Designing a minibinder against nucleoside triphosphate pyrophosphohydrolase

The target is nucleoside triphosphate pyrophosphohydrolase from Rhodobacterales: MTTAQMTFNGAKLALFVGRRLLVIERDDFAHIPYPGHWDFPGGGREGQETPEACALRETREEVGLEVDVSAITWRQSYERRNGRVWFFAAHLPAQRERDIVLGDEGQGWALVTPQWYLDHPLAVPHFADYLRQYLAHADGHAGPKRICR

The starting binder is: PRKVSQEELDELIEELEEQGLTPDQMLYFFYNLFQGVEPEEIEISPPGDPDDFDALDEEEFLEQVQRVWRYYQSQ

Structure prediction before any mutation:
């Protein structure tokens, strides 16, 4: 069974432009889930696309960035009440900031430190938890450190 | 931002649940209430699809409304 054959509901991308994290302020129209909260590029599955294709398509649609699948450095999925959600991390050179263009969804975008997102009460809580897991993984692979007993 | 006590918050949640509002509708209501929008001016749209990728369940709502409440109380 390939990843493309697995059932999933959607995908999100923790996208770093240089050392900063790209986040999107969600719309605040009536009954929009998490109105006005800070979110990652991403959304629901369309057709038969893979989780990676879903996240990258939504990133193009929402913030105008074409991100190659080879830029993805971390892949994780999580089971939620209404289905499986994929969470990816990817890194782009800082100059790609000039290519960011807000699409039709969302109220705006920002480049923030990861800690800003983790500390923000209007961050989406489960995505903050997923980001925290990625950051712990990335830090743990930073190379040898003093060994404590 | 509107100051709301914990007791008032709990009472309002119960009232909205008794009216049959969904978790998404309730979070929208409180998001606006805490920012100072008058309750009678907060328009509640018909409920969305509960199976939507982003839809909240009750547990998620209860956690998040407390977080949003705490944020606006500190403003």
């Amino acid at each position: 069974m390939t990843t493309a054959q697995m059932t999933f509901n959607g995908a999100k991308l923790a996208l770093f432009v240089g050392r900063r994290l790209l986040v999107i302020e969600r719309d605040d129209f009536a009954h929009i889930p998490y109105p006005g909260h800070w979110d990652f590029p991403g959304g629901g599955r369309e057709g038969q696309e893979t989780p990676e294709a879903c996240a990258l398509r939504e990133t193009r649609e929402e913030v105008g960035l074409e991100v190659d699948v080879s830029a993805i450095t971390w892949r994780q999925s999580y089971e939620r009440r209404n289905g499986r959600v994929w969470f990816f991390a990817a890194h782009l050179p800082a100059q790609r900031e000039r290519d960011i263009v807000l699409g039709d969804e969302g109220q705006g975008w920002a480049l923030v430190t990861p800690q800003w997102y983790l500390d923000h009460p209007l961050a989406v809580p489960h995505f903050a938890d997923y980001l925290r897991q990625y950051l712990a993984h990335a830090d743990g692979h930073a190379g040898p450190k003093r060994i404590c007993r | 931002p509107r100051k709301v006590s914990q007791e008032e918050l709990d009472e309002l949640i119960e009232e909205l649940e008794e009216q049959g509002l969904t978790p998404d509708q309730m979070l929208y209501f409180f998001y606006n209430l805490f920012q100072g929008v008058e309750p009678e001016e907060i328009e509640i749209s018909p409920p969305g699809d509960p199976d939507d990728f982003d839809a909240l369940d009750e547990e998620e709502f209860l956690e998040q409304v407390q977080r949003v409440w705490r944020y606006y109380q500190s403003q």

Every structure described here, and every gain or loss in binding, is a computational estimate rather than a measurement.

1. The first round mutates two binder loop residues: Ser45 to Glu and Gly48 to Pro. Ser45 rests against the target's Ala30 and His31, while Gly48 only grazes His31. How would the pair change predicted engagement with the target? It weakens engagement, so the starting design remains the parent, the best so far on which the next round builds. Glu45 keeps the Ala30 contact and hydrogen bonds to His31. Pro48 meets the target's Pro33, but binder Asp24 loses touch with that residue. Burying a charge or stiffening a glycine position may cost more than the new contacts return.

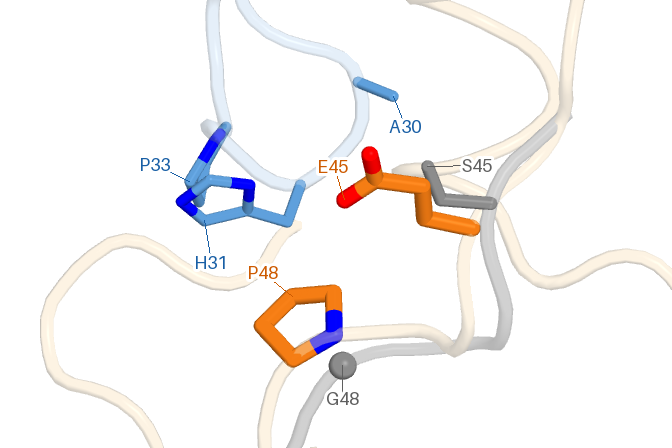
Ser45 to Glu and Gly48 to Pro beside target Ala30, His31 and Pro33, with old side chains gray, new ones orange and target residues blue. Each close-up shows one of several predicted models, with close polar atoms joined by dashes; only those that persist from model to model count as bonds in the text.

2. Further along the loop come Phe53 to Pro and Ala55 to Val. Phe53 lies against the target's Asn9, Gly10, Lys12, Gly43 and Val85, and the Ala55 backbone hydrogen bonds to target Arg81. Do these mutations undermine what the parent does well in the model? No, they build on it, and this variant becomes the parent. Pro53 nestles against the target's Asn9, Arg80 and Val85, with a backbone hydrogen bond to Arg80, while Val55 gives up the Arg81 bond and makes only light contact. Binder Asp24 leaves target Pro33, but binder Pro50, Asp51 and Asp54 gain hydrogen bonds to target Asn82, Asn9 and His126, respectively. Proline and a branched side chain both restrict a backbone, so together they may hold the loop in a better-fitting shape.

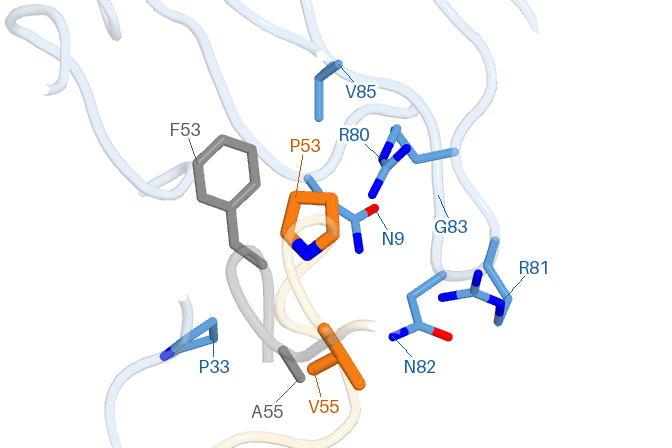
Phe53 to Pro and Ala55 to Val among target Asn9, Pro33, Arg80, Arg81, Asn82 and Val85.

3. This round pairs Gln19 to Ala with Tyr28 to Phe. Gln19, in the binder's first helix, has no lasting target contact; Tyr28, in the second, sits against the target's Phe29, Ala30 and Pro35. Does the variant weaken or strengthen the predicted association? It weakens it greatly, and the parent stays. Phe28 touches the same residues and Ala19 still touches none, so the contacts explain neither the loss nor which mutation causes it.

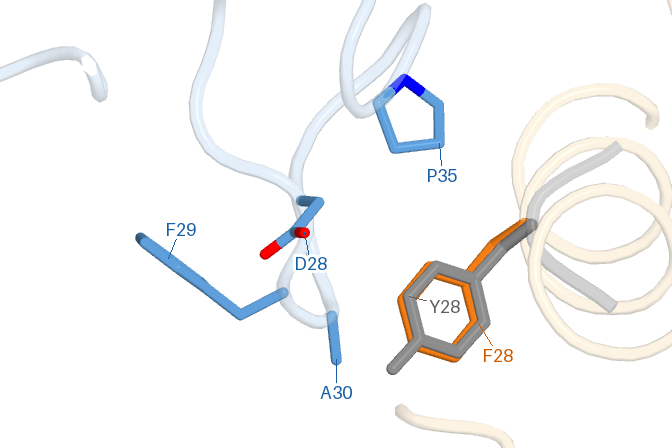
Tyr28 to Phe beside target Asp28, Phe29, Ala30 and Pro35.

4. Next are Asp51 to Asn and Gln64 to His. The loop residue Asp51 bonds through its backbone to target Asn9. Gln64, in the third helix, touches the target's Tyr34 and Pro125 and hydrogen bonds to His37 and the Pro121 backbone. Would the pair likely compromise the binder's modelled hold? Yes, it likely would, and neither mutation is kept. Asn51 preserves the backbone bond. His64 still bonds to His37 but no longer to Pro121, perhaps because a rigid ring cannot bridge the two as a flexible amide does. New bonds from binder Val55 and Arg67 to target Arg80 and His120, respectively, do not appear to compensate.

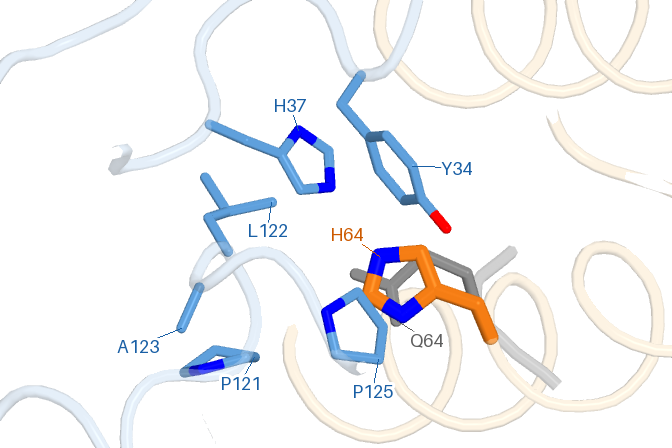
Gln64 to His with target Tyr34, His37, Pro121 and Pro125.

5. Asn32, in the binder's second helix, makes no consistent contact with the target. Should we expect Asn32 to Lys to leave binding intact, or change it? The prediction is a change for the worse, so Asn32 stays. Lys32 forms a salt bridge with target Asp28, which binder Tyr31 now also touches. These gains do not explain the decline, though exposed salt bridges often repay little of the cost of shedding water and fixing a long side chain.

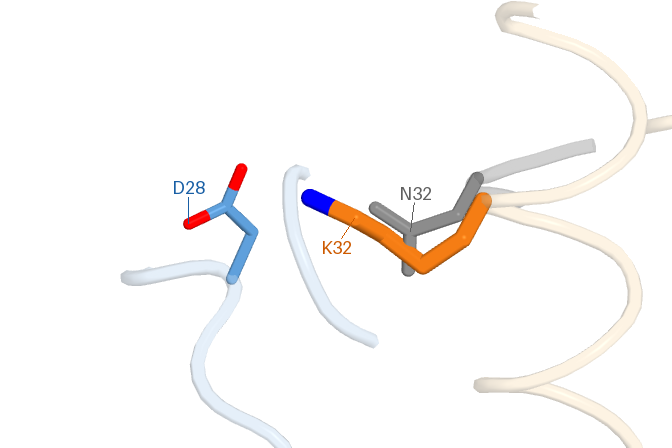
Asn32 to Lys beside target Asp28.

6. Tyr31, in the second helix, leans on the target's Pro35 and Gly36, and the loop residue Glu43 brushes target Ala30. How would Tyr31 to Pro with Glu43 to Met change computed engagement? It weakens engagement sharply, and the parent is retained. The variant cannot be placed reliably on the target. Proline removes the aromatic ring and tends to break helices, making it the likelier culprit, although Met43 may contribute.

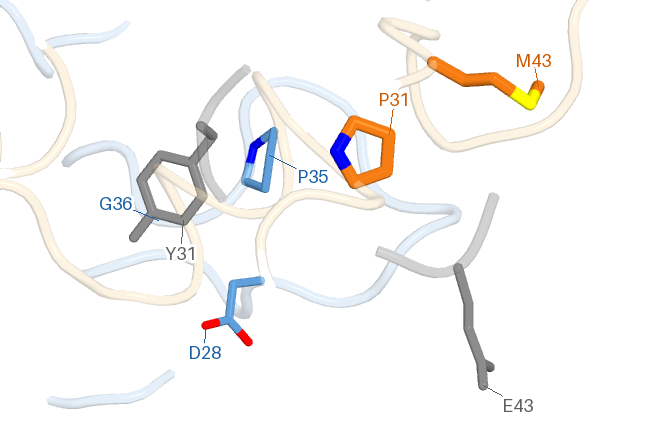
Tyr31 to Pro and Glu43 to Met, laid onto the parent's pose, with target Asp28, Pro35 and Gly36.

7. Gln64 to His now comes alone, again replacing the amide that links the target's His37 and Pro121 backbone. Does it undermine the parent's predicted binding? Yes, severely, and Gln64 remains. His64 touches the target's Tyr34, His37 and Pro125 and bonds to His37, and binder Val55 again gains a backbone bond to target Arg80. The Pro121 bond is missing in both histidine variants, which suggests that it matters. The contacts do not settle why the loss is milder alongside Asn51.

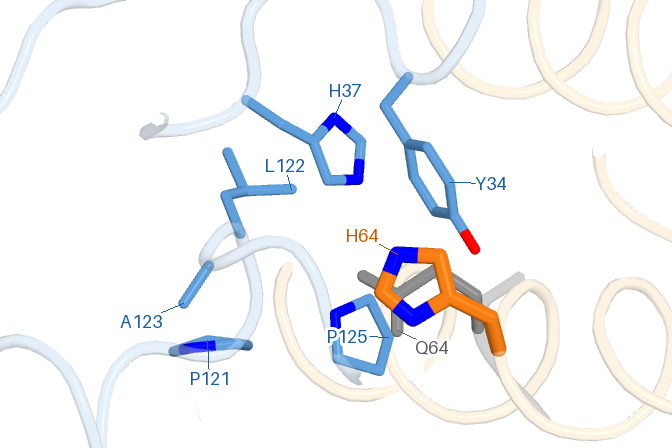
Gln64 to His, as a single mutation, among target Tyr34, His37, Pro121 and Pro125.

8. This round combines Tyr31 to Lys with Tyr71 to Trp. Tyr31 covers the target's Pro35 and Gly36, while Tyr71, in the third helix, lies against target Pro121 and Leu122. Does the variant weaken or strengthen the modelled association? It weakens it drastically and is set aside. No dependable binding position emerges. Lysine lacks a flat ring to lay against proline, and tryptophan may be too bulky for its site, but their effects cannot be separated.

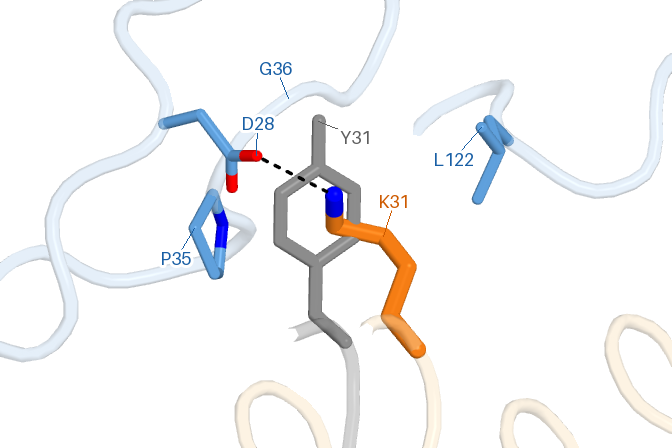
Tyr31 to Lys near target Asp28, Pro35, Gly36 and Leu122.

9. Tyr28 to Leu and Tyr71 to Leu replace the rings lying on the target's Phe29, Ala30 and Pro35 and on its Pro121 and Leu122. Would they likely compromise the predicted hold? Yes, badly, and the parent keeps both tyrosines. The model gives no trustworthy arrangement for the complex. Leucine is hydrophobic but lacks tyrosine's reach, flat face and hydroxyl, so greasiness alone seems insufficient at one or both sites.

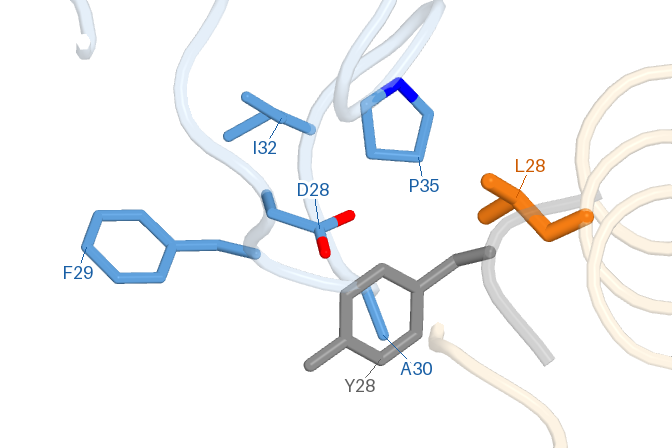
Tyr28 to Leu near target Phe29, Ala30, Ile32 and Pro35.

10. In the parent's loop, Ser45 only skims the target's Ala30 and His31. Should we expect Ser45 to Ala to leave binding intact, or change it? It is predicted to change it for the better, and this variant becomes the parent. Ala45 settles against target Ala30, as does binder Glu43. A small nonpolar side chain probably suits the neighboring methyl group, with no polar atoms to strip of water. That would also fit the result with glutamate in round 1.

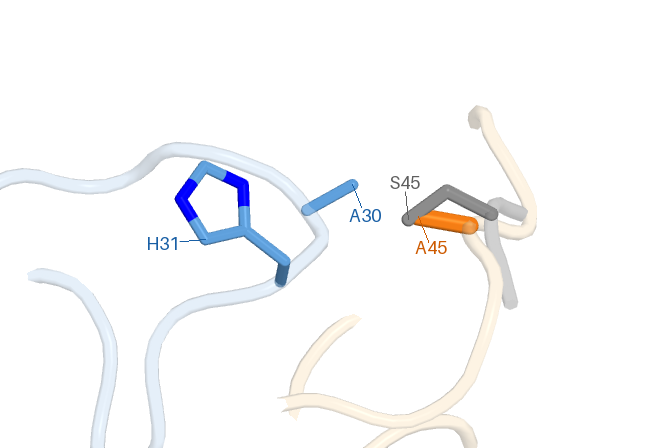
Ser45 to Ala beside target Ala30 and His31.

11. Val55 to Ala restores the original loop residue, and Val65 to Leu alters the third helix. Val55 lightly touches the target's Pro33, Arg80 and Asn82; Val65 has no regular target contact. How would the pair change predicted engagement? It weakens engagement greatly, so both valines stay. Ala55 regains its backbone bond to target Arg81, and binder Asp24 returns to target Pro33. However, binder Glu43, Pro53 and Asp54 lose their packing against target Ala30, Arg80 and His126, respectively. The loop seems to sit differently without valine, though Leu65, which makes no steady contact either, could be disturbing the fold.

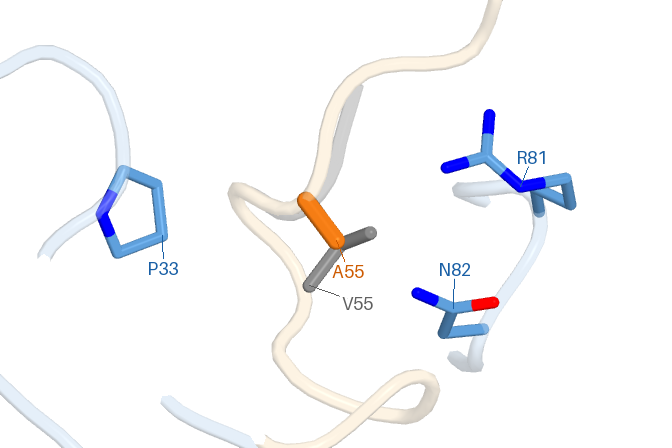
Val55 to Ala with target Pro33, Arg81 and Asn82.

12. Glu60, in the binder's third helix, forms a salt bridge with target Arg80. Does Glu60 to Phe undermine what the parent does well in the model? Yes, heavily, and it is not carried forward. Phe60 reaches target Pro125 and some packing appears elsewhere, but the salt bridge is gone. Binder Pro53 also loses its backbone bond to Arg80 and its contact with target Asn9. The glutamate may position Arg80 for the loop, which an uncharged ring is poorly suited to do.

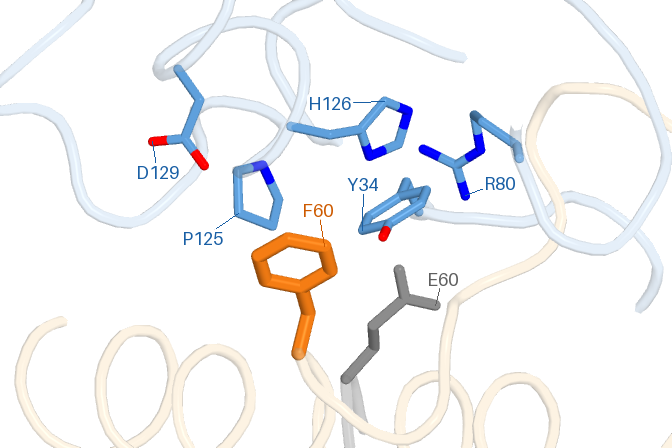
Glu60 to Phe among target Tyr34, Arg80, Pro125, His126 and Asp129.

13. In the same helix, Arg67 hydrogen bonds to the backbone of target His120. Does Arg67 to Trp weaken or strengthen the computed association? It weakens it substantially, leaving the parent in place. Trp67 rests on target Pro121 but drops the hydrogen bond. Binder Asp57 gains a salt bridge with target Arg81, while binder Asp54 loses target His126 and binder Pro53 stops packing against target Arg80. A long, flexible hydrogen-bond donor appears to suit this spot better than a bulky ring.

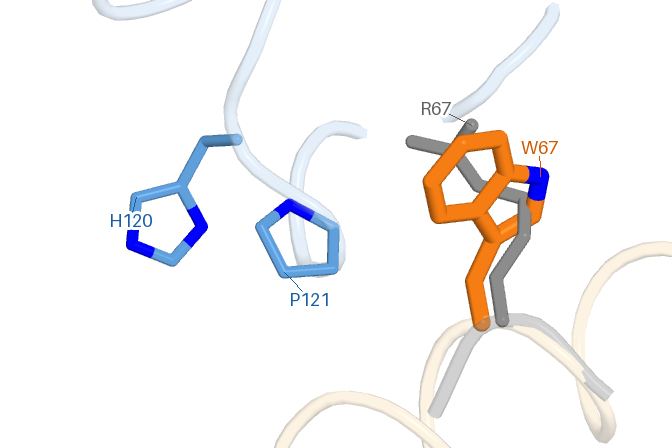
Arg67 to Trp beside target His120 and Pro121.

14. Tyr28 to Phe returns, now with Tyr31 to Gln. Between them, these tyrosines cover the target's Phe29, Ala30, Pro35 and Gly36. Would the pair likely compromise the modelled hold? Yes, severely, so the parent stands. The binder's placement becomes uncertain, as in every variant lacking Tyr31. Since Phe28 still allows a defined complex in round 3, losing the ring at position 31 is a plausible cause.

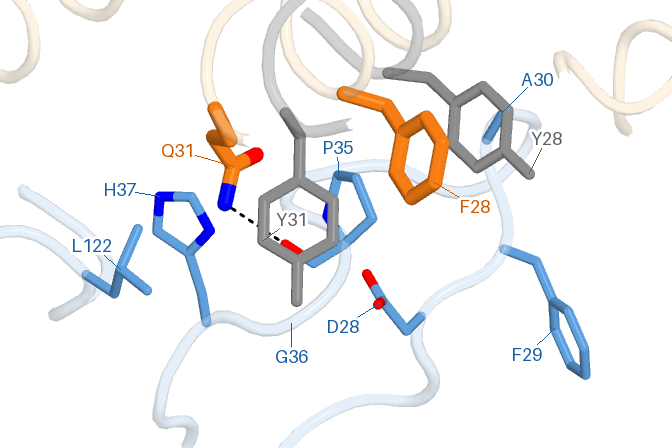
Tyr28 to Phe and Tyr31 to Gln near target Phe29, Ala30, Pro35 and Gly36.

15. Leu27, in the second helix, sits against target Tyr34, and Tyr71 now spans the target's His120, Pro121 and Leu122. Should we expect Leu27 to Asp with Tyr71 to Gln to leave binding intact, or change it? The model has it changing much for the worse, and both mutations are dropped. No convincing bound position is found. Each puts a polar group against a largely nonpolar surface, so either could be responsible.

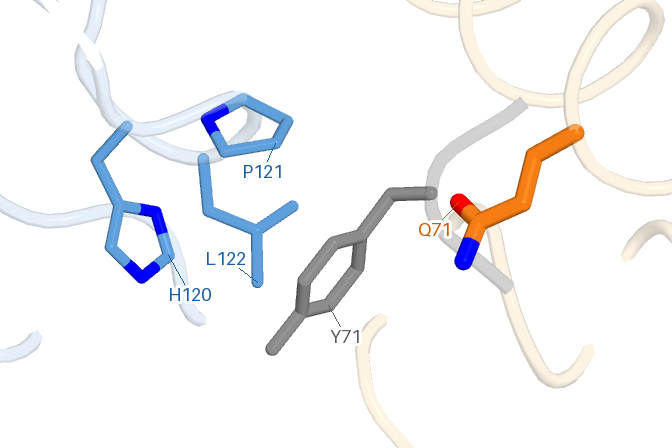
Tyr71 to Gln, laid onto the parent's pose, with target His120, Pro121 and Leu122.

16. Val55 to Ser changes only the loop residue that grazes the target's Pro33, Arg80 and Asn82. How would it alter predicted engagement? It weakens engagement, and Val55 is kept. Like alanine, Ser55 bonds through its backbone to target Arg81. Binder Pro53 loses both its packing and its bond with target Arg80, and binder Glu43 leaves target Ala30. Valine therefore seems to matter more for shaping the loop than for its own contacts.

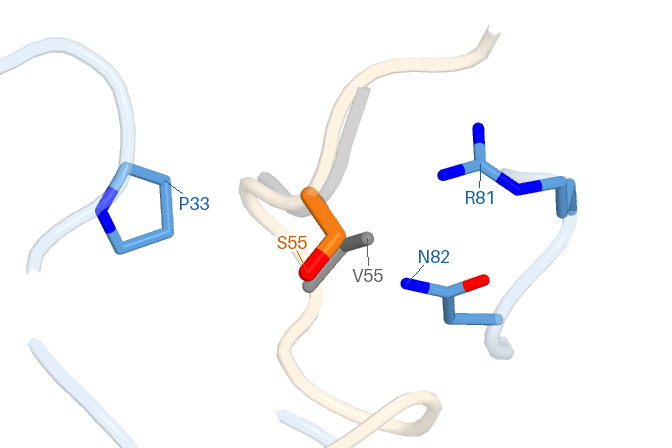
Val55 to Ser with target Pro33, Arg81 and Asn82.

17. The binder's loop residue Leu56 lies against target Tyr34. Does Leu56 to Lys undermine the parent's predicted binding? Yes, by a wide margin, and the parent is unchanged. Lys56 leaves Tyr34 and merely brushes target Arg81 as the binder shifts position. Binder Asp52 and Asp54 find salt bridges with target Arg26 and Arg80, respectively, but binder Pro50 and Asp51 lose their backbone bonds to target Asn82 and Asn9. Leucine probably anchors the loop on the aromatic ring, whereas a positive charge is unwelcome near the arginines.

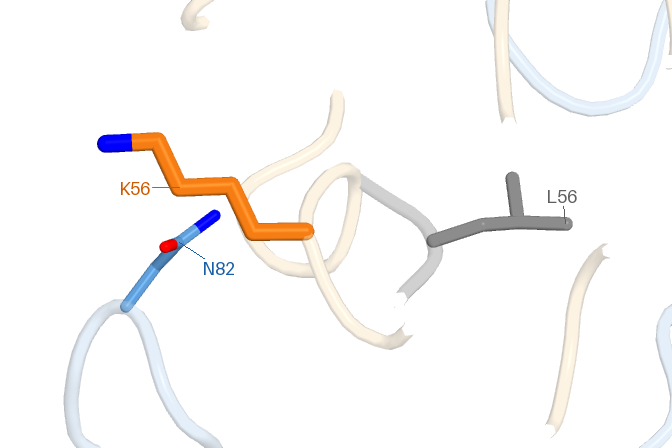
Leu56 to Lys near target Asn82, with the parent laid onto the variant's pose.

The best design overall comes from round 10 and carries Ser45 to Ala, Phe53 to Pro and Ala55 to Val. It is predicted to bind far better than the starting design, with a confidently modelled interface.

Its sequence is: PRKVSQEELDELIEELEEQGLTPDQMLYFFYNLFQGVEPEEIEIAPPGDPDDPDVLDEEEFLEQVQRVWRYYQSQ

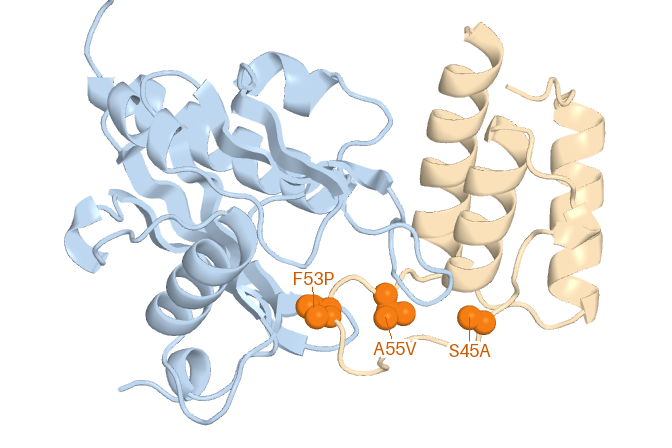
The final complex, with the target pale blue, the binder pale orange and the side chains that differ from the start as orange spheres.

The predictions favor a binder that covers the target's nonpolar patches: Leu27 and Leu56 against target Tyr34, Tyr28 and Tyr31 around target Pro35, and Val68 and Tyr71 at target Leu122. The evidence for the tyrosines and Leu27 comes from paired mutations, and Val68 is untested. In the loop, they favor a small nonpolar residue at position 45 and the restrictive Pro53 and Val55, with backbone bonds to the target's Asn9, Arg80 and Asn82.

The favored polar contacts are specific. Binder Asp54 pairs with target Arg26 and His126, Glu60 with target Arg80, Gln64 with target His37 and the Pro121 backbone, and Arg67 with the target's His120 backbone. The predictions argue against swapping the last three for rings, putting charge on the nonpolar anchors, or assuming that an extra salt bridge or hydrogen bond will improve a design.